A nanobody against an actinomycete zinc finger protein

The target was a zinc finger protein from Actinomycetes, and the sequence used may be just one domain of it.

Target sequence: MFLGREQVWWIVPAGQQIRHAITDHPGSRPAGDLVTALCSAGVKLPYETWPTSREPASRRITARCPVCETRVADRQEKVEGLTVSTWDS

Starting nanobody: QVQLVESGGGSVQPGGSLRLSCVVSGYSESLIFKGWFRQVPGKGLEWVSGIIDENGRPYYADSVKGRFTISQDNAKNTVYLQMNSLKPEDTAMYYCAAFLRSGSGGLAYYYWGKGTQVTVSS

The predicted pose of the binder on its target:
Amino acid sequence: MFLGREQVWWIVPAGQQIRHAITDHPGSRPAGDLVTALCSAGVKLPYETWPTSREPASRRITARCPVCETRVADRQEKVEGLTVSTWDS
Amino acid sequence: QVQLVESGGGSVQPGGSLRLSCVVSGYSESLIFKGWFRQVPGKGLEWVSGIIDENGRPYYADSVKGRFTISQDNAKNTVYLQMNSLKPEDTAMYYCAAFLRSGSGGLAYYYWGKGTQVTVSS
């Protein structure tokens, strides 16, 4: 159940059309706050786009930053029980 | 201003080949990533291939491994995608992308070209 305490979330940062991986829980900070993605770049936490739409706008955005992807893969090899989730807003 | 200009798209029959080029200009720092994404109308972007600048190593999506080859000519600020053994499923608008830092605070962004169409059909 709690194998490994480390978590990774794929988010669509504010103002972007591609997902980045972060280790901060996306809901634990205000939208627009700056966090560091696994690719080492600063990205802004997303703003809510629903319920004013039928579903979260980020649902349509599936492409992932390839640099983040390599970093997630490396982390998965080294950390047992790593939880990787998709965050939609 | 960062600019990315793609070329080399066109129409070919299944099994054919195309070579895409992308000239990247207007940046002052090293690129973190440069490469290609593609999009079928009504679908989301799909990553195709890229070079991560730290080690210069090419990476490929599983769907294109063995058929596509990415390369670069840094003297010309150009990245190439050689596409062989093309399939109808490769039909898409192909976008060049560059990931680089712009401004202070460690922020980095993807920059995109306008795209070049690749059509594979009989």

The site on the target included a helical stretch with Pro66, Val67, Thr70 and Arg71, strands carrying His20, Leu34 and Ser40 to Lys44, and loops bearing Gln16, Ile18, Cys39, Ala63 and Cys65. Numbering runs sequentially along each chain, without an antibody numbering scheme. Every structure and outcome here was computed by comparing predicted interfaces, and none was measured.

The first round tried Gly106Ser + Tyr110Leu in the nanobody's CDR3 loop. Gly106 made a backbone hydrogen bond with target Gly42, and Tyr110 lay against target Ile18 and Cys65. The pair came out far behind the start in the prediction, with no reliable binding pose. Either lost backbone flexibility or the missing ring could have been responsible.

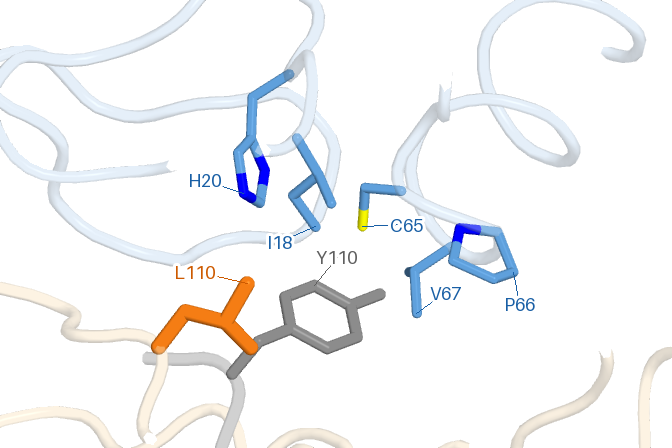
Tyr110Leu near target Ile18 and Cys65, with the old side chain gray, the new one orange and target residues blue. Only one of the repeated predictions is pictured each time, with dashes for its possible hydrogen bonds; the text goes by what most predictions agree on, which may be fewer bonds.

Round two tested Phe33Trp in CDR1, where the phenylalanine rested on target Pro66 and Val67. It came out behind. Tryptophan reached the same two residues, but binder Ile52 lost its contact with Val67, suggesting that the bigger ring disturbed its neighbors.

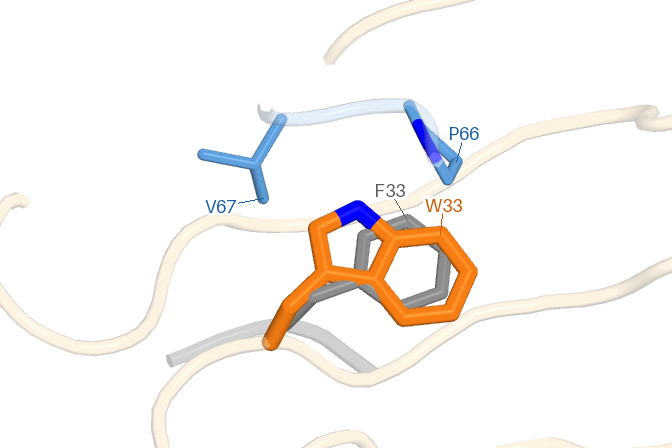
Phe33Trp beside target Pro66 and Val67.

Next, Phe33Ala + Leu107Ile changed that same ring and a CDR3 leucine that touched target Leu34. The prediction put this behind too. Isoleucine still met Leu34, but alanine only grazed Val67, and binder Tyr59 lost target Thr70. Thinner packing on the helix was a plausible cause.

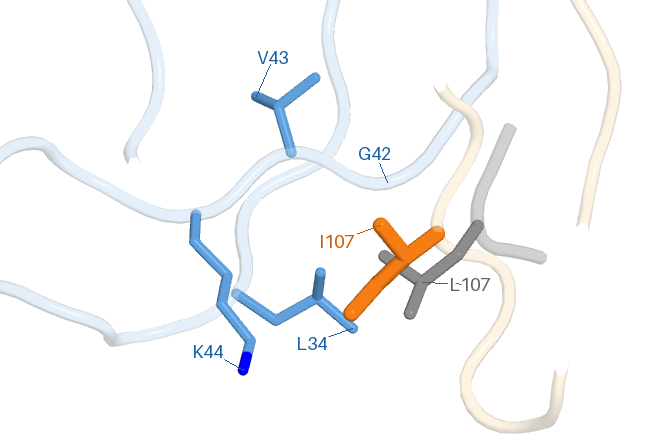
Leu107Ile near target Leu34 and Lys44.

Ala108His + Tyr110Met replaced a CDR3 alanine that brushed target Gln16, Ala41 and Gly42, along with the tyrosine on Ile18 and Cys65. The design came out far behind and could not be placed with confidence. Histidine may have been too bulky, or methionine a poor substitute for a flat ring.

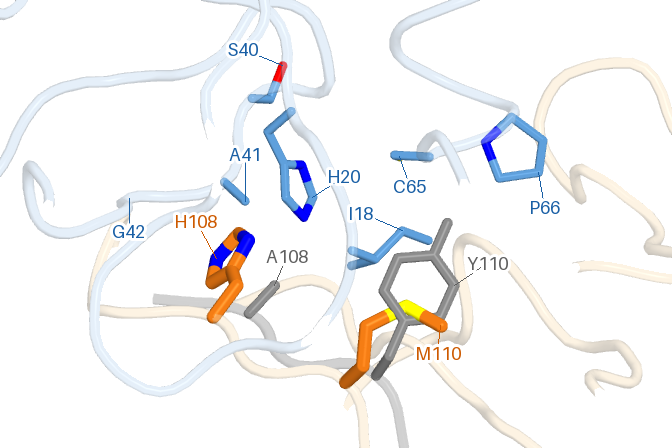
Ala108His + Tyr110Met among target Ile18, Ala41, Gly42 and Cys65.

Round five made Tyr110Glu alone, again altering the contact with Ile18 and Cys65. It fell far behind, without a dependable pose. A charged carboxylate was probably ill suited to this largely nonpolar patch.

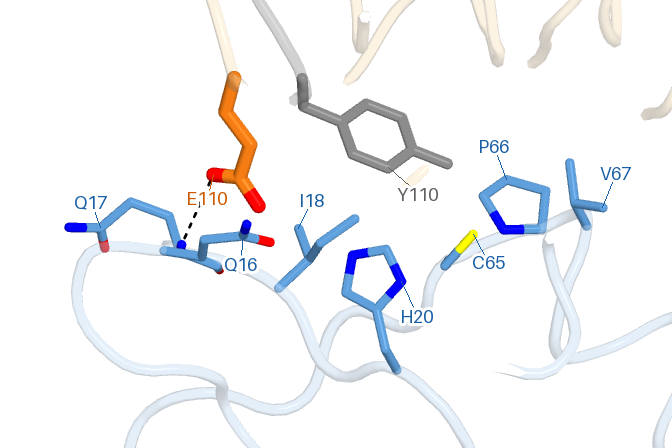
Tyr110Glu near target Ile18, His20 and Cys65.

In CDR2, Tyr59Leu replaced a tyrosine that leaned on target Thr70. This came out ahead in the prediction and became the working design. Leucine kept the Thr70 contact. A compact hydrophobic side chain may have fitted the helix more easily, though the contacts alone did not explain the gain.

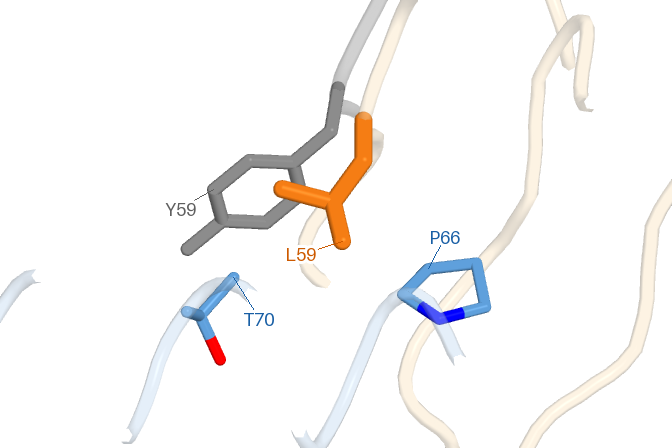
Tyr59Leu beside target Pro66 and Thr70.

Round seven combined Ile52Gln + Phe99Tyr. Ile52, in CDR2, now only skimmed target Val67 and Thr70, while Phe99, in CDR3, sat against His20, Cys39 and Ala41. The result landed behind the working design. Glutamine barely reached Val67 and Arg71, tyrosine traded Ala41 for Cys65, and binder Phe37 lost target Ala63. Added polarity at either position may have been costly.

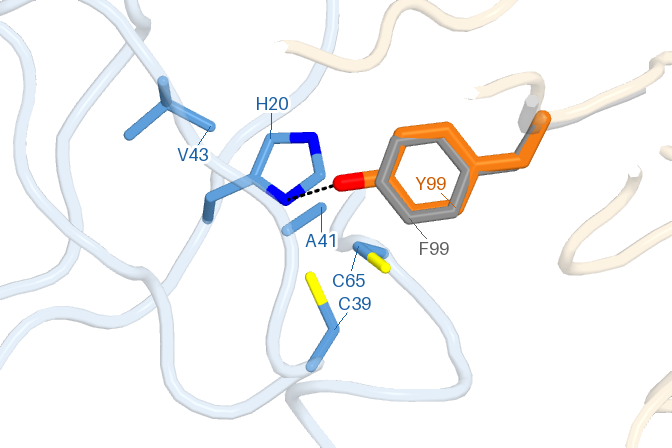
Phe99Tyr near target His20, Cys39, Ala41 and Cys65.

Then came Leu107Ala + Tyr110Phe. In the working design, the leucine touched target Leu34, Val43 and Lys44, and the tyrosine touched Ile18, His20 and Cys65. The prediction was about level, so neither mutation was kept. Alanine retained only Lys44, and the backbone bond from binder Gly106 to Gly42 disappeared. Phenylalanine preserved all three contacts, suggesting that the ring mattered more than the hydroxyl.

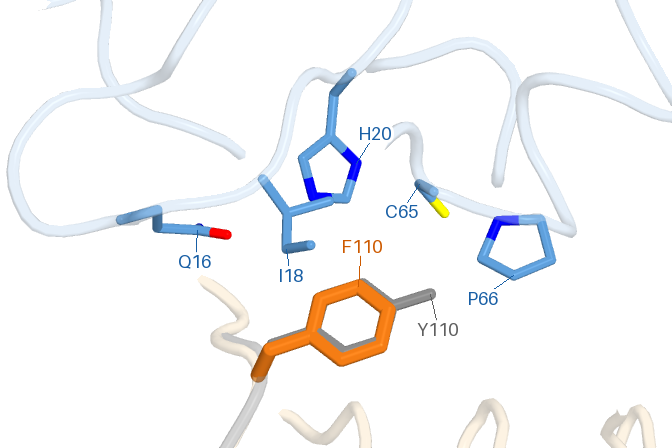
Tyr110Phe against target Ile18, His20 and Cys65.

Leu107Lys + Tyr110Trp changed the same two residues, with the same starting contacts. This pair came out far behind. Lysine put a positive charge close to target Lys44, where repulsion was likely. Tryptophan touched Ile18, Cys65 and Pro66 and hydrogen bonded to His20, but binder Phe37 lost Pro66 and binder Phe99 lost Cys39, so crowding may also have contributed.

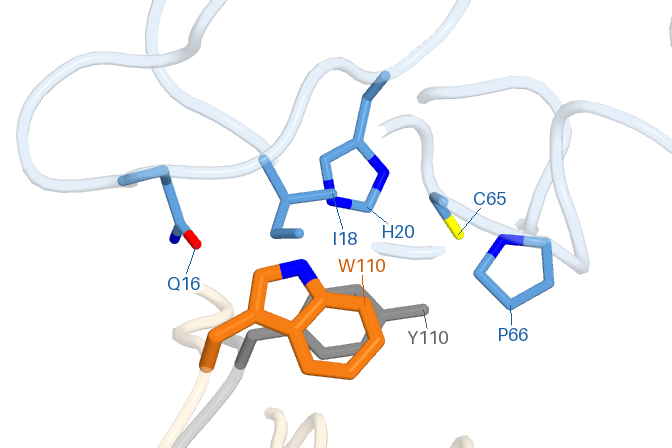
Tyr110Trp among target Ile18, His20, Cys65 and Pro66.

Round ten, Phe33Gly + Leu59Tyr, removed the ring on target Pro66 and Val67 and restored the original residue over Thr70. It finished far behind in the prediction. Glycine made no consistent contact, tyrosine hardly touched Thr70, and binder Phe37 lost Pro66, although Ile52 picked it up. Both mutations probably loosened the packing along the helix.

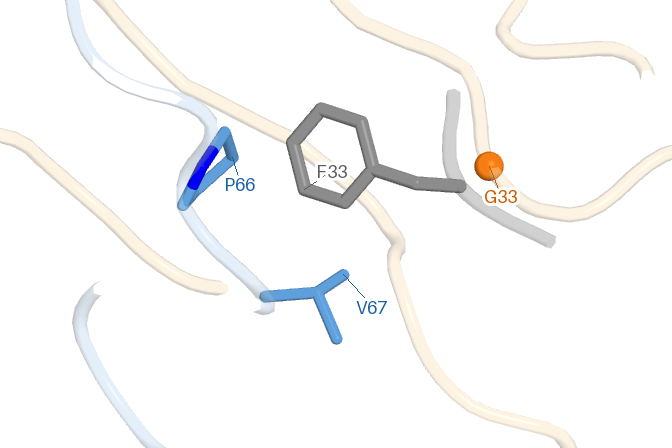
Phe33Gly beside target Pro66 and Val67.

Phe99Tyr + Tyr109Pro altered the ring on target His20, Cys39 and Ala41 and a CDR3 tyrosine on Gln16. The design came out far behind, its pose uncertain. Tyr99 had allowed a pose in round seven, so proline's constraint on the backbone was a reasonable suspect.

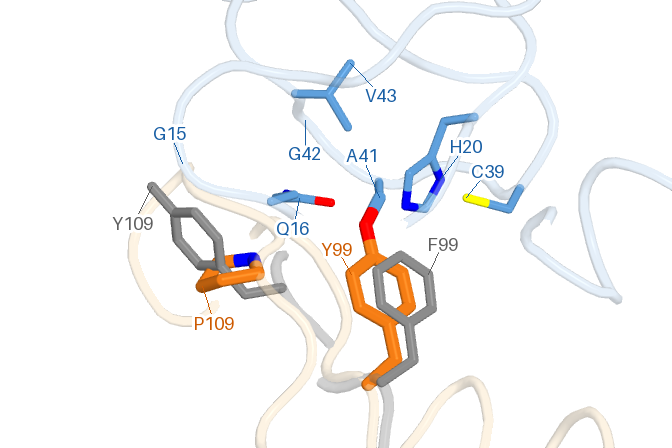
Phe99Tyr + Tyr109Pro near target Gln16, His20, Cys39 and Ala41.

Phe33Leu + Tyr110Glu took away two rings, one on target Pro66 and Val67 and the other on Ile18, His20 and Cys65. The prediction left it far behind and offered no trustworthy pose. Glu110 had done that by itself earlier, so little could be learned about Leu33.

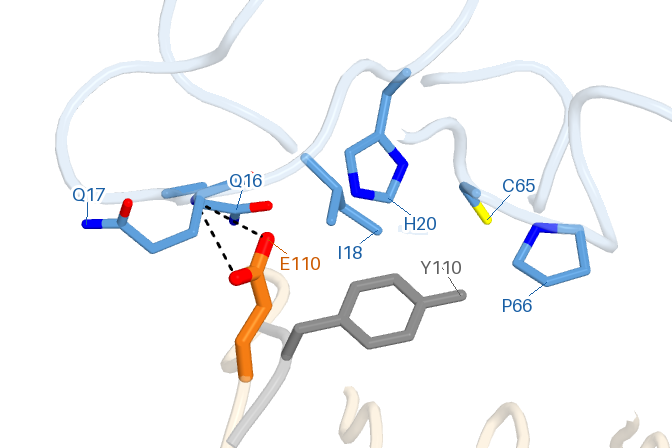
Tyr110Glu near target Ile18, His20 and Cys65.

Round thirteen revisited Phe33Trp at the contact with Pro66 and Val67, now with Leu59 present. It came out far behind. Tryptophan again touched both target residues, and the contacts gave no explanation for the drop.

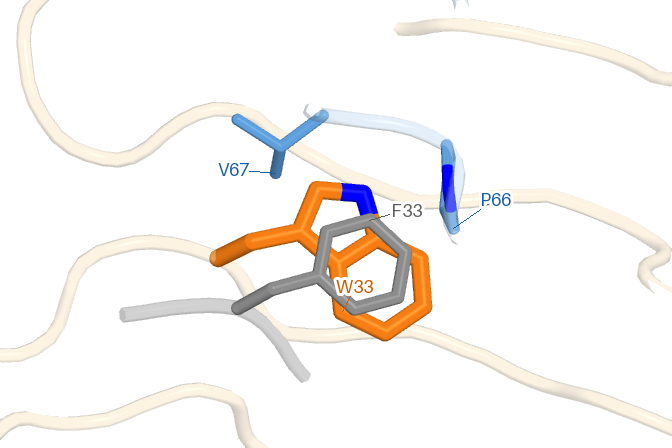
Phe33Trp next to target Pro66 and Val67.

Arg101Lys swapped a CDR3 arginine that lightly touched target Ser40. It came out roughly even and was not carried forward. Lysine had no lasting target contact, while a salt bridge from binder Glu54 to target Arg71, seen in the starting design, reappeared. The arginine seemed to contribute little at this stage.

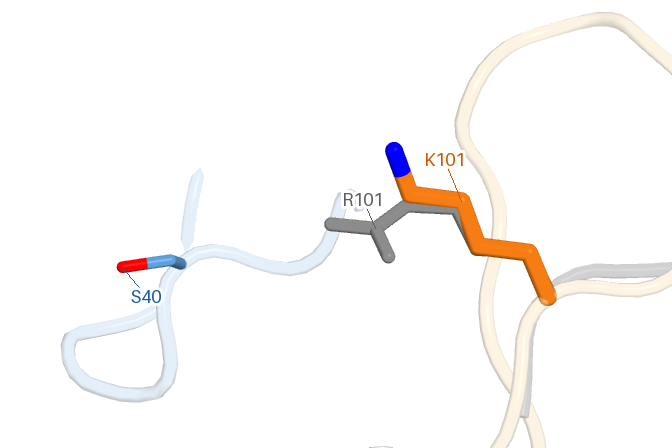
Arg101Lys near target Ser40.

With Phe33Val + Tyr110Leu, branched side chains replaced the ring on Pro66 and Val67 and the ring on Ile18, His20 and Cys65. This ended far behind, with no convincing placement on the target. Hydrophobicity alone was apparently not enough at one or both positions.

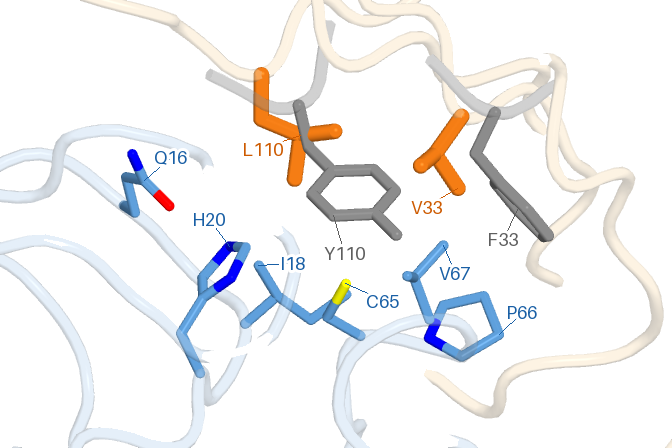
Phe33Val + Tyr110Leu near target Ile18, Cys65, Pro66 and Val67.

Phe33Gln + Tyr109Leu changed the residues lying on target Pro66 and Val67 and on Gln16, respectively. The prediction placed it far behind, again without a reliable pose. A polar amide probably covered proline and valine poorly, but the loss of Tyr109 could also have mattered.

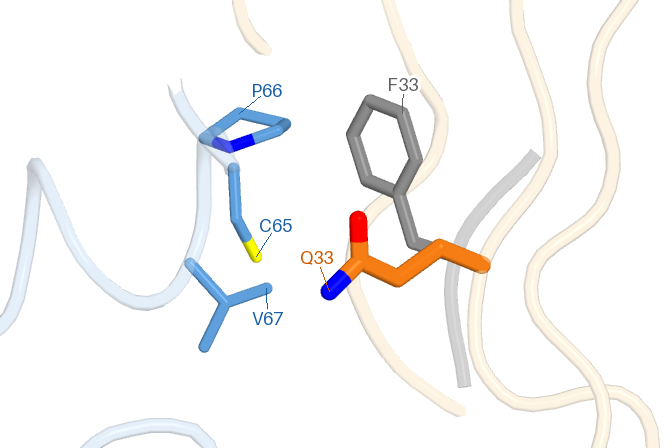
Phe33Gln near target Cys65, Pro66 and Val67.

Round seventeen tried Phe99Leu + Leu107Glu. Phe99 touched target His20, Cys39 and Ala41, and Leu107 touched Leu34, Val43 and Lys44. The pair came out ahead, and both joined the working design. Glutamate stayed against Leu34 and Lys44 and formed a salt bridge with that lysine, while Leu99 kept only His20. Elsewhere, binder Ile32 met Ala41, Trp47 hydrogen bonded to Glu69 and Glu54 paired with Arg71, although Phe37 lost Ala63. Charge complementarity was an appealing explanation, but neither mutation was tested alone.

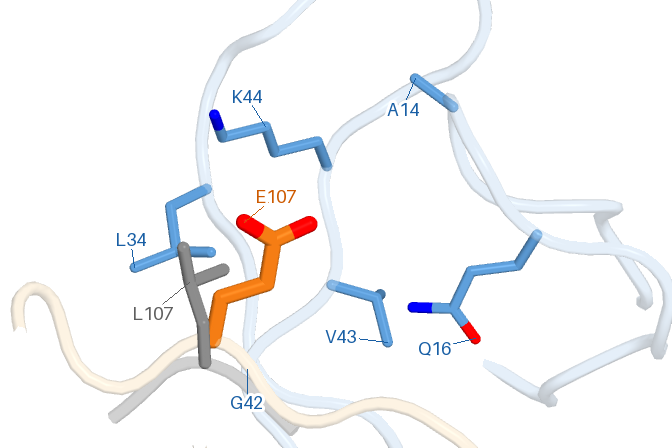
Leu107Glu beside target Leu34 and Lys44.

Phe33Trp + Gly105Thr followed, changing the ring on Pro66 and Val67 and a CDR3 glycine that grazed target Leu34. It came out ahead in the prediction and became the working design. Tryptophan touched the same pair, threonine still only grazed Leu34, and binder Arg101 lost a hydrogen bond to Ser40, so the contacts did not account for the gain. Since Phe33Trp alone had twice fallen behind, the difference may have lain in Thr105 or in the mutations at 99 and 107.

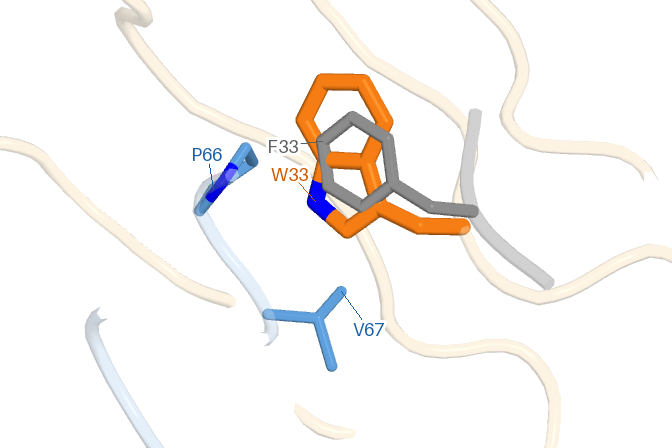
Phe33Trp against target Pro66 and Val67.

Leu59Ile + Tyr110Val replaced the leucine now touching target Pro66 and Thr70 and the tyrosine on Ile18 and Cys65. It came out far behind. Isoleucine kept only Pro66 and valine only Ile18. Binder Trp33 gained Ile18 and Cys65, but Phe37 lost Pro66 and Trp47 lost Glu69. The interface may have shifted to fill the space left by the tyrosine.

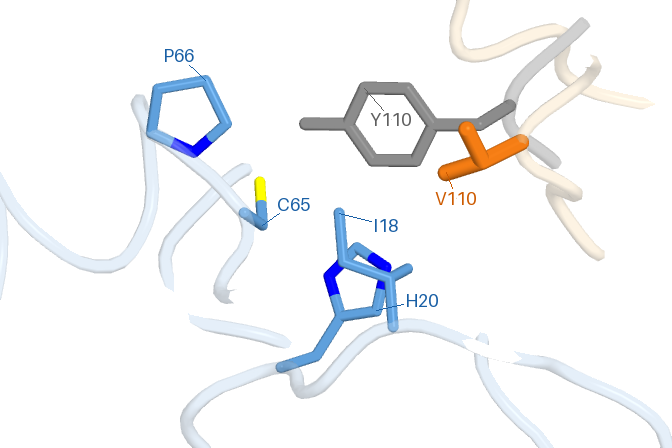
Tyr110Val near target Ile18 and Cys65.

The best design overall was the one from round eighteen, carrying Phe33Trp + Tyr59Leu + Phe99Leu + Gly105Thr + Leu107Glu. It came out far ahead of the start in the prediction, with a confidently modelled interface.

Final nanobody: QVQLVESGGGSVQPGGSLRLSCVVSGYSESLIWKGWFRQVPGKGLEWVSGIIDENGRPLYADSVKGRFTISQDNAKNTVYLQMNSLKPEDTAMYYCAALLRSGSTGEAYYYWGKGTQVTVSS

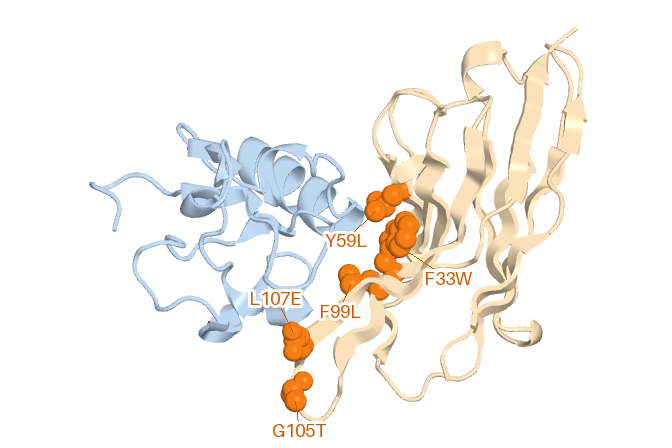
The final complex, with the target pale blue, the nanobody pale orange and side chains that differ from the start as orange spheres.

Against this target, the predictions favored a six-membered aromatic ring at binder position 110, over target Ile18 and Cys65, and an aromatic side chain at 33, over Pro66 and Val67. Tyrosine or phenylalanine served at 110, while tryptophan at 33 came out ahead only alongside other changes. Leucine was preferred to tyrosine at 59, by target Thr70, and Leu99 by His20 was favored together with Glu107 opposite Lys44. Supporting these in the final model were framework Phe37, Trp47 and Trp112 on the Ile18 and Pro66 surface, backbone bonds from Gly106 and Ala108 to target Gly42, and a salt bridge from binder Arg57 to target Asp74.

The clearest thing the predictions disfavored was glutamate at 110. Designs also fell behind with aliphatic residues or tryptophan at 110, nonaromatic residues at 33, lysine at 107, tyrosine at 99, or substitutions at 106, 108 or 109, though each of these was tried only with a second mutation.